# Mutating a nanobody against the J domain of an HscB homolog

An arginine projects from a helix on the target, offering a binder both a positive charge and a long flank for aromatic rings to lie against. The target is the J domain of the co-chaperone protein HscB homolog from Colwellia psychrerythraea, and the binder is a nanobody (VHH). Computation supplies every structure here and decides whether a mutation strengthens, weakens or maintains binding; nothing is measured.

Target sequence: NYFQLFNIEVSFDVDLQQLSSSYQTLQKTVHPDKFAHASEQEQRIAVQKSAQINDAYQTLKNPLQRAEYILVQ

Starting nanobody: EVQLVESGGGQVETGGSLRLSCQASGSTFSIIDMAWFRQRPGKEREFVATIWAPGDFTTYGSSVKGRFTISRDNAKSTVYLQMNSLKPEDTAVYYCYAFGTRSDSWGQGTQVTVSS

Residues are numbered sequentially along each chain, without an antibody numbering scheme. In the starting model, the target's arginine, Arg44, meets the nanobody's Phe37, Tyr97 and Trp106. The binding loops CDR2 and CDR3 lie along the target helix that continues through Val47, Gln48, Ala51 and Asn54.

Each design is made from the best one so far, called the reference, and compared with it. Mutations are always in the nanobody and carry forward only when a design becomes the reference.

## 1. Positions 52 and 57

The first design combines p.Trp52Thr and p.Phe57Val in CDR2, and predicted affinity falls. In the reference, Trp52 covers the target's Ser50, Ala51 and Asn54, while Phe57 only grazes the target's Tyr23. The mutant cannot be placed reliably on the target. Losing aromatic surface is a plausible cause, but the pair does not reveal which mutation matters.

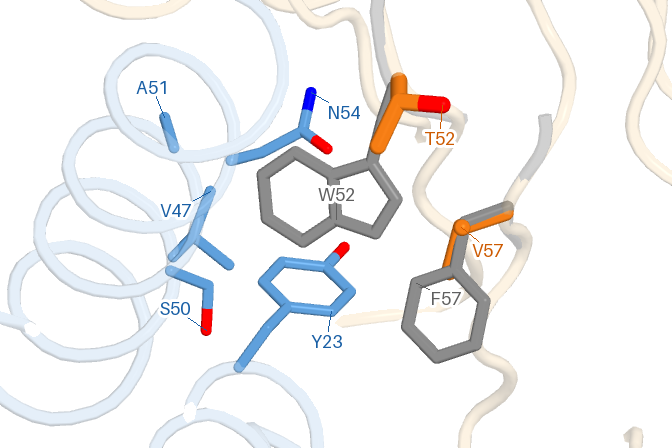
Mutations p.Trp52Thr and p.Phe57Val are overlaid on the reference pose, with old side chains in gray, new ones in orange and target residues, including Tyr23, Ser50, Ala51 and Asn54, in blue. These views use one predicted model apiece and draw its polar contacts as dashes; a bond that most other predictions lack is treated as absent in the text.

## 2. Position 52

With p.Trp52Gln alone, the nanobody is predicted to bind worse, and its position on the target becomes uncertain. Glutamine can form hydrogen bonds, but like threonine it lacks the broad face of an indole ring. The target's Ser50, Ala51 and Asn54 appear to suit a large, flat cover.

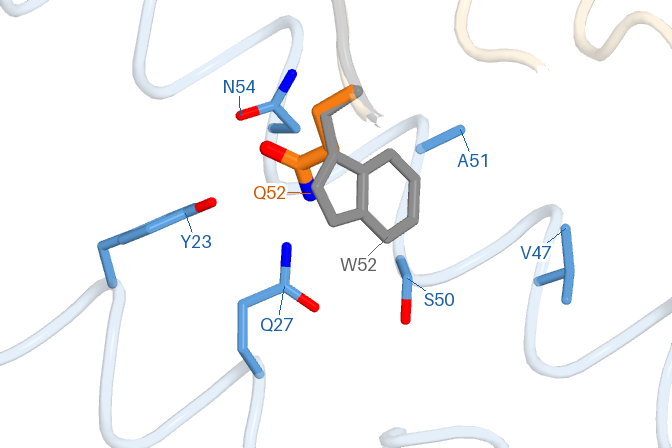
The p.Trp52Gln mutation is overlaid on the reference pose near target Ser50, Ala51 and Asn54.

## 3. Position 50

The CDR2 mutation p.Thr50Ile is expected to reduce affinity. Thr50 makes only marginal contact with the target's Val47, and isoleucine might seem a natural partner for a valine. Yet no dependable binding mode emerges, and so light an original contact does not explain why.

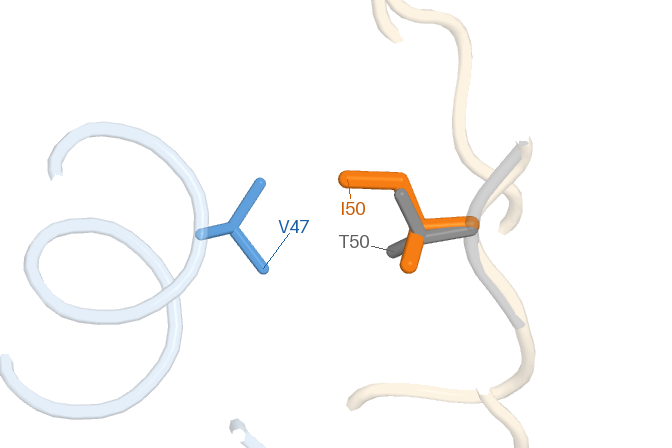
The p.Thr50Ile mutation is superimposed on the reference pose beside target Val47.

## 4. Position 101

Predicted affinity decreases with p.Thr101Asp in CDR3. Thr101 just reaches the target's Asp55, so the mutation would bring a negative charge near another. Repulsion is a reasonable inference, although the mutant's pose is too uncertain to show it.

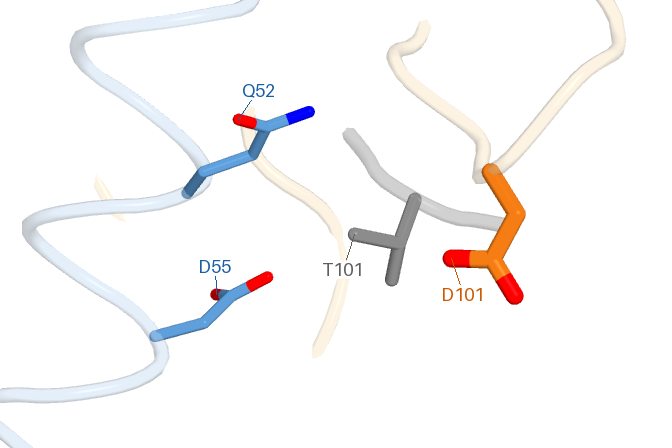
The p.Thr101Asp mutation is overlaid on the reference pose near target Gln52 and Asp55.

## 5. Position 100

For p.Gly100Tyr, also in CDR3, predicted affinity is lower. Gly100 forms a hydrogen bond through its backbone to the target's Gln48, while the tyrosine mutant has no well-defined placement. Glycine permits close approach and unusual backbone angles, either of which a bulky ring could prevent.

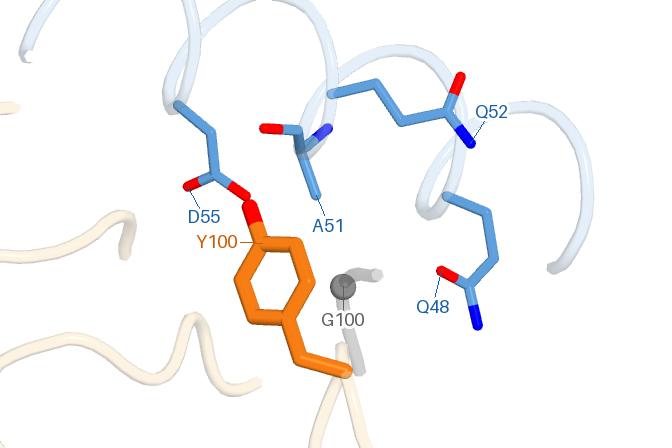
The p.Gly100Tyr mutation is superimposed on the reference pose among target Gln48, Ala51, Gln52 and Asp55.

## 6. Position 99

The next CDR3 design carries p.Phe99Gly and is predicted to bind worse. Phe99 rests against the target's Val47, Gln48 and Ala51, and without it the complex is not modelled convincingly. Removing the side chain probably uncovers this largely nonpolar patch and loosens the loop.

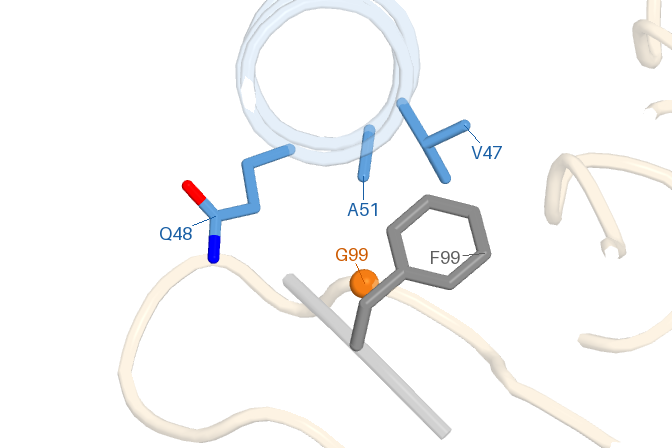
The p.Phe99Gly mutation is shown with target Val47, Gln48 and Ala51.

## 7. Position 97

Introducing p.Tyr97Leu at the base of CDR3 lowers predicted affinity. Tyr97 does two jobs, lying against the target's Arg44 and hydrogen bonding to its Gln48. Leucine is hydrophobic but has neither a flat ring nor a polar tip, which may be why no reliable pose is found.

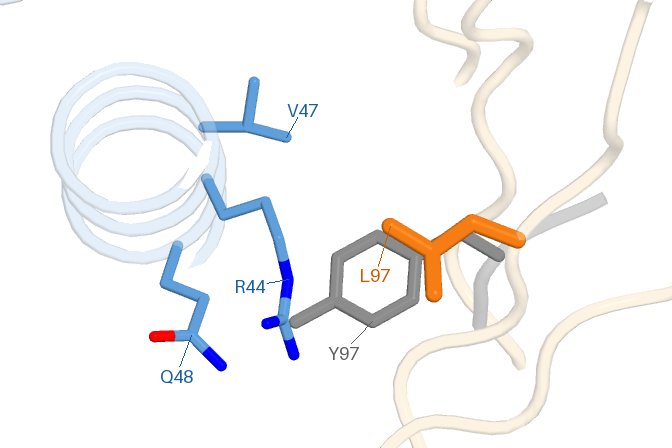
The p.Tyr97Leu mutation is shown with target Arg44, Val47 and Gln48.

## 8. Positions 57 and 97

When p.Phe57His accompanies p.Tyr97Asn, predicted affinity falls, and the binding mode is unresolved. Histidine puts a more polar ring where Phe57 brushes the target's Tyr23. Asparagine can hydrogen bond, but may be too short to span the target's Arg44 and Gln48 as tyrosine does. The two effects cannot be separated.

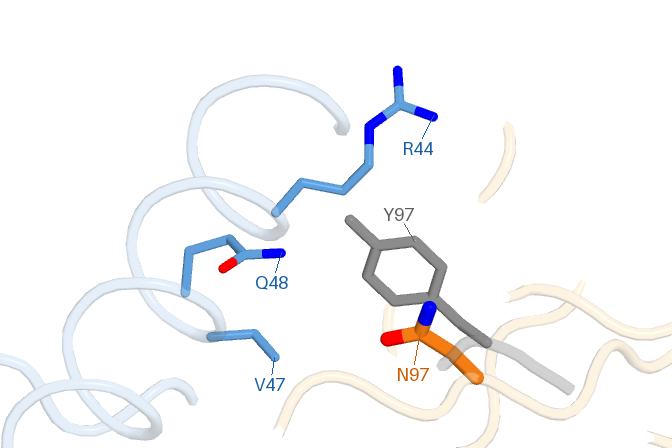
The p.Tyr97Asn mutation is shown near target Arg44, Val47 and Gln48.

## 9. Positions 50 and 97

Together, p.Thr50Val and p.Tyr97Gly are expected to reduce affinity. Valine keeps threonine's shape beside the target's Val47 but drops the hydroxyl, while glycine removes the whole side chain that meets the target's Arg44 and Gln48. No trustworthy pose results. The tyrosine loss is the more drastic change, though either mutation could contribute.

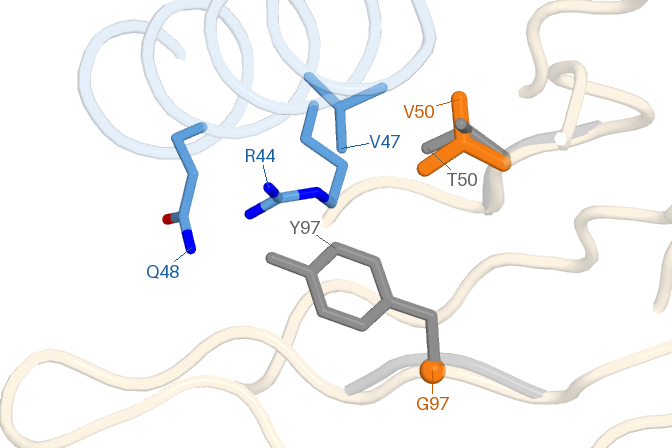
Mutations p.Thr50Val and p.Tyr97Gly are overlaid on the reference pose near target Arg44, Val47 and Gln48.

## 10. Position 97

With p.Tyr97Phe, predicted affinity is lower. Phenylalanine retains a ring that could lie along the target's Arg44, but has no hydroxyl for the target's Gln48, and the mutant's placement is doubtful. Since only that hydroxyl differs, the ring alone seems insufficient. The starting nanobody is still the reference.

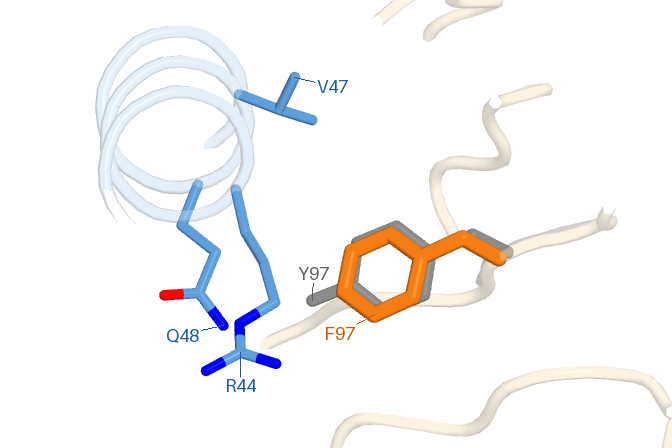
The p.Tyr97Phe mutation is shown beside target Arg44, Val47 and Gln48.

## 11. Positions 101 and 104

This design pairs p.Thr101Gly with p.Asp104Glu in CDR3, and predicted affinity rises. Asp104 hardly reaches the target's Gln48, whereas Glu104 hydrogen bonds to it and forms a salt bridge with the target's Arg44. Gly101 gives up threonine's faint contact with the target's Asp55 and makes no steady replacement. In the framework, Phe37 gains contact with the target's Gln43.

Glutamate's extra methylene group plausibly brings the charge within reach, but neither mutation is tested alone. Both carry forward in the new reference.

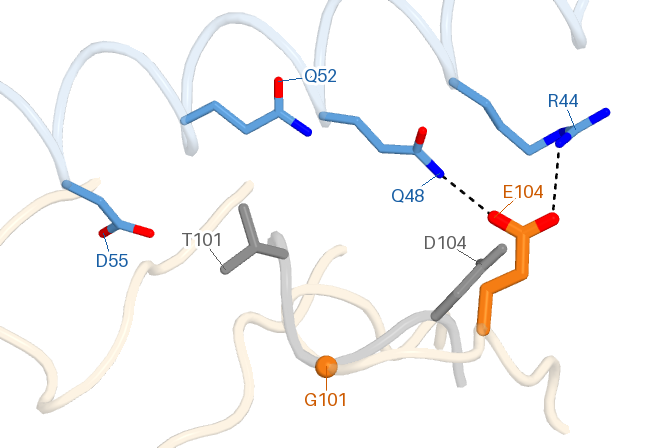
Mutations p.Thr101Gly and p.Asp104Glu are shown with target Arg44, Gln48, Gln52 and Asp55.

## 12. Position 33

In CDR1, p.Asp33Asn decreases predicted affinity. The nanobody's Asp33 sits close to the target's Asp55, so a neutral amide should relieve repulsion. The mutant nevertheless has no credible pose, and the contacts do not account for this. The reference keeps its aspartate.

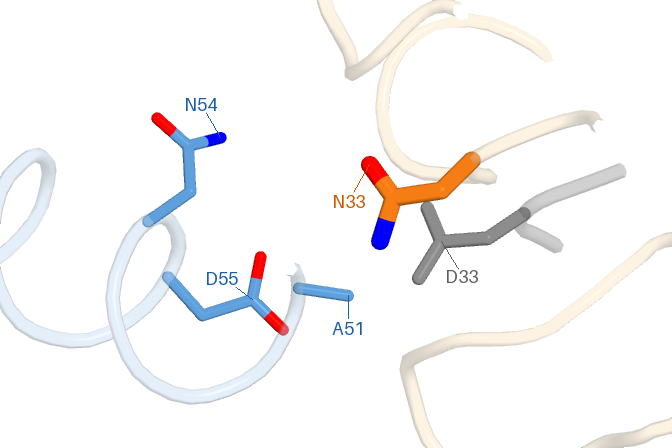
The p.Asp33Asn mutation is shown with target Ala51, Asn54 and Asp55.

## 13. Position 104

The p.Glu104Leu design is predicted to bind far worse. Leucine can form neither glutamate's salt bridge with the target's Arg44 nor its hydrogen bond to the target's Gln48, and the complex is no longer placed reliably. This supports the inference that the position needs a polar group with enough reach.

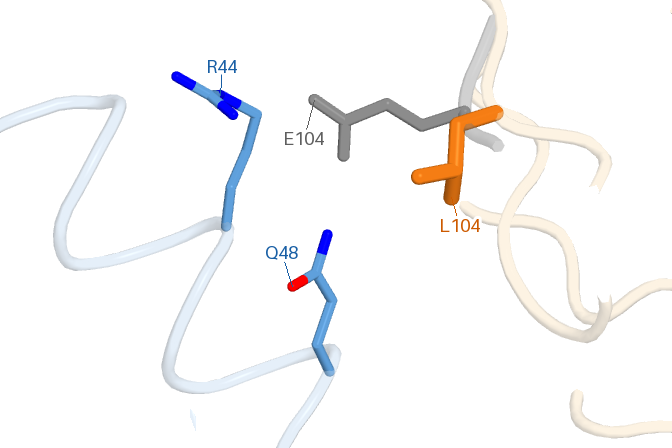
The p.Glu104Leu mutation is overlaid on the reference pose near target Arg44 and Gln48.

## 14. Position 57

Predicted affinity falls sharply with p.Phe57Glu. In the current reference, Phe57 lies against the target's Asn54 and Gln58, having shifted since the starting model. The mutant has no clear binding mode. Glutamate removes the ring and adds a charge that may be costly to shield from water.

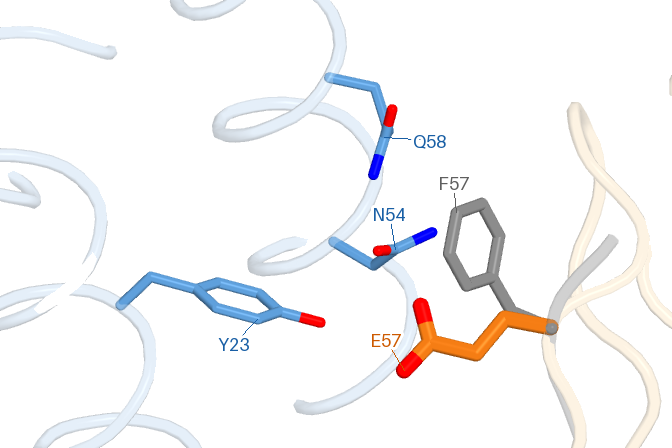
The p.Phe57Glu mutation is superimposed on the reference pose near target Tyr23, Asn54 and Gln58.

## 15. Position 99

The mutation p.Phe99Leu is expected to enhance affinity. Leucine keeps phenylalanine's contacts with the target's Val47 and Gln48 but leaves Ala51, which the nanobody's Asp33 now touches. In the framework, Phe37 trades the target's Gln43 for Val47, and Glu44 settles against the target's Glu40.

Given the glycine result, this position seems to need hydrophobic bulk, with leucine perhaps letting its neighbors fit more closely than phenylalanine does. This design becomes the reference.

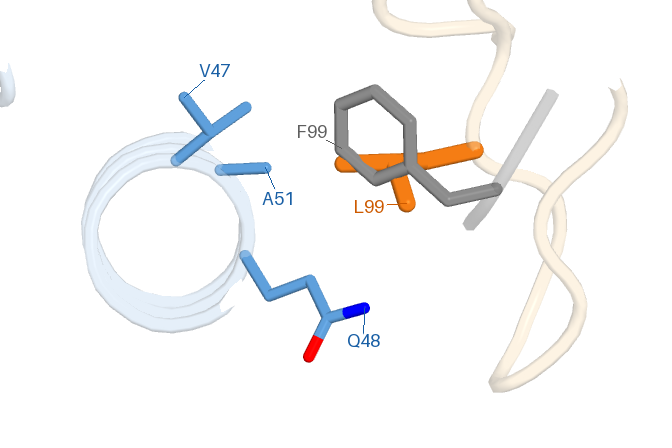
The p.Phe99Leu mutation is shown with target Val47, Gln48 and Ala51.

## 16. Position 33

The mutation p.Asp33Asn is made again, now alongside Leu99, and predicted affinity increases. Asparagine keeps the contact with the target's Ala51 and replaces the like-charge encounter with hydrogen bonds to the target's Asn54 and Asp55. Asn33 joins the reference.

The only sequence difference from design 12 is at position 99, so the benefit depends on that background. Leucine may let residue 33 approach the helix closely enough for its amide to be useful.

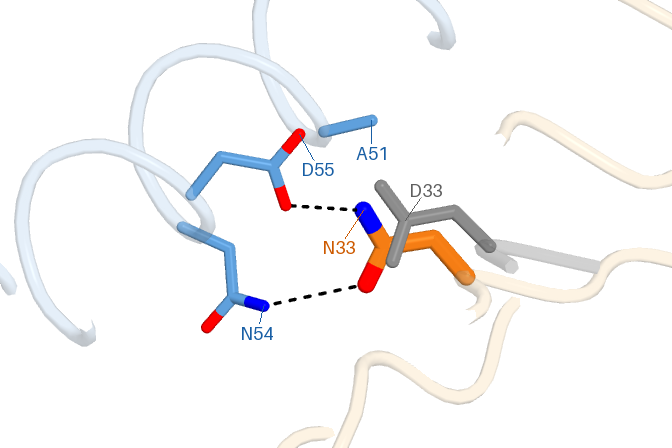
The p.Asp33Asn mutation is shown beside target Ala51, Asn54 and Asp55.

## 17. Position 57

For p.Phe57Tyr, predicted affinity is much lower. Phe57 now rests against the target's Tyr23 and Gln27, and adding a hydroxyl leaves the pose undetermined. That group may be crowded or lack a partner. Together with the glutamate result, this suggests a preference for a nonpolar ring.

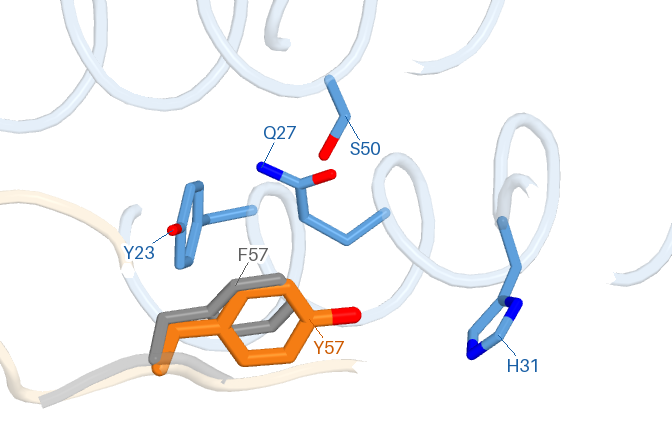
The p.Phe57Tyr mutation is overlaid on the reference pose near target Tyr23, Gln27, His31 and Ser50.

## 18. Position 54

With p.Pro54Leu in CDR2, the nanobody is predicted to bind far worse, and no reliable complex is obtained. Pro54 only skims the target's Gln58, so direct contact does not explain a loss this large. Proline restricts the backbone and may hold the loop in shape for its neighbors Trp52 and Ala53.

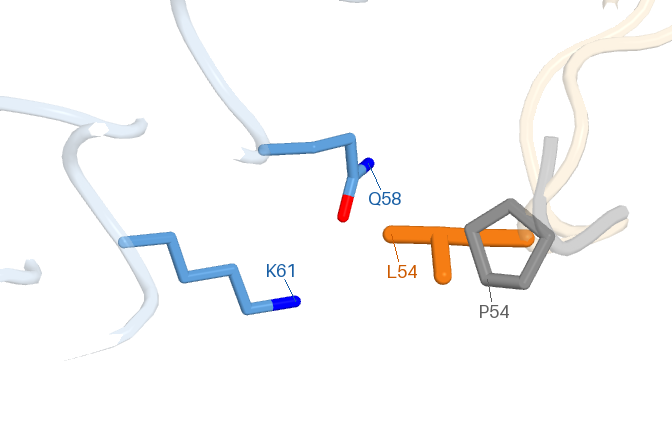
The p.Pro54Leu mutation is superimposed on the reference pose near target Gln58 and Lys61.

## The final design

Design 16 is the best overall, carrying p.Asp33Asn, p.Phe99Leu, p.Thr101Gly and p.Asp104Glu. Its predicted affinity is far higher than that of the starting nanobody, although the modelled interface is only moderately certain.

Final nanobody: EVQLVESGGGQVETGGSLRLSCQASGSTFSIINMAWFRQRPGKEREFVATIWAPGDFTTYGSSVKGRFTISRDNAKSTVYLQMNSLKPEDTAVYYCYALGGRSESWGQGTQVTVSS

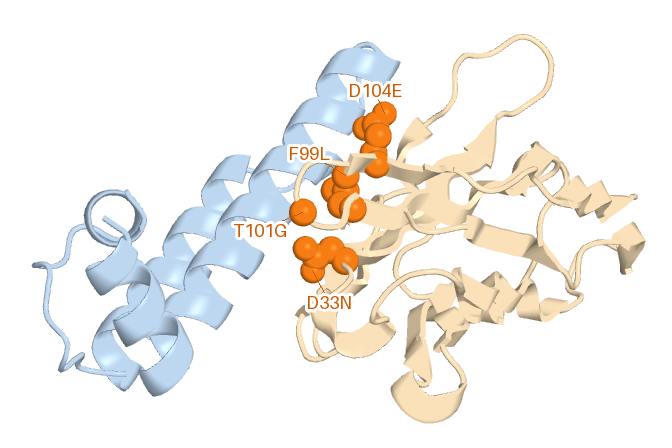
The whole final complex is shown with the target in pale blue, the nanobody in pale orange and the side chains that differ from the start as orange spheres.

## What the target wants from a binder

Around the target's Arg44 and Gln48, the predictions favor a ring with a hydroxyl, supplied by Tyr97, and a long polar side chain, supplied by Glu104. In the final model Glu104 retains its hydrogen bond to Gln48 but not the salt bridge.

Along the target's Val47 and Ala51, they favor a medium hydrophobic residue, Leu99, and the broad ring of Trp52, which extends to the target's Ser50 and Asn54. With Leu99 present, the neutral amide of Asn33 suits the target's Asn54 and Asp55. Phe57 provides a nonpolar ring beside the target's Tyr23 and Gln27.

The nanobody's framework also contributes, though it is not varied here. Phe37 and Trp106 flank the target's Arg44, Phe47 covers its Pro32 and Val47, and Arg45 forms a salt bridge with its Glu40.

The predictions argue against shrinking Trp52, replacing Tyr97, stripping position 99 to glycine, adding polar groups at position 57 or placing an acid near the target's Asp55. They also disfavor isoleucine at position 50, tyrosine at 100 and leucine at 54 or 104. A residue that scarcely contacts the target is not necessarily free to change, and a mutation's predicted effect can reverse when a neighbor changes.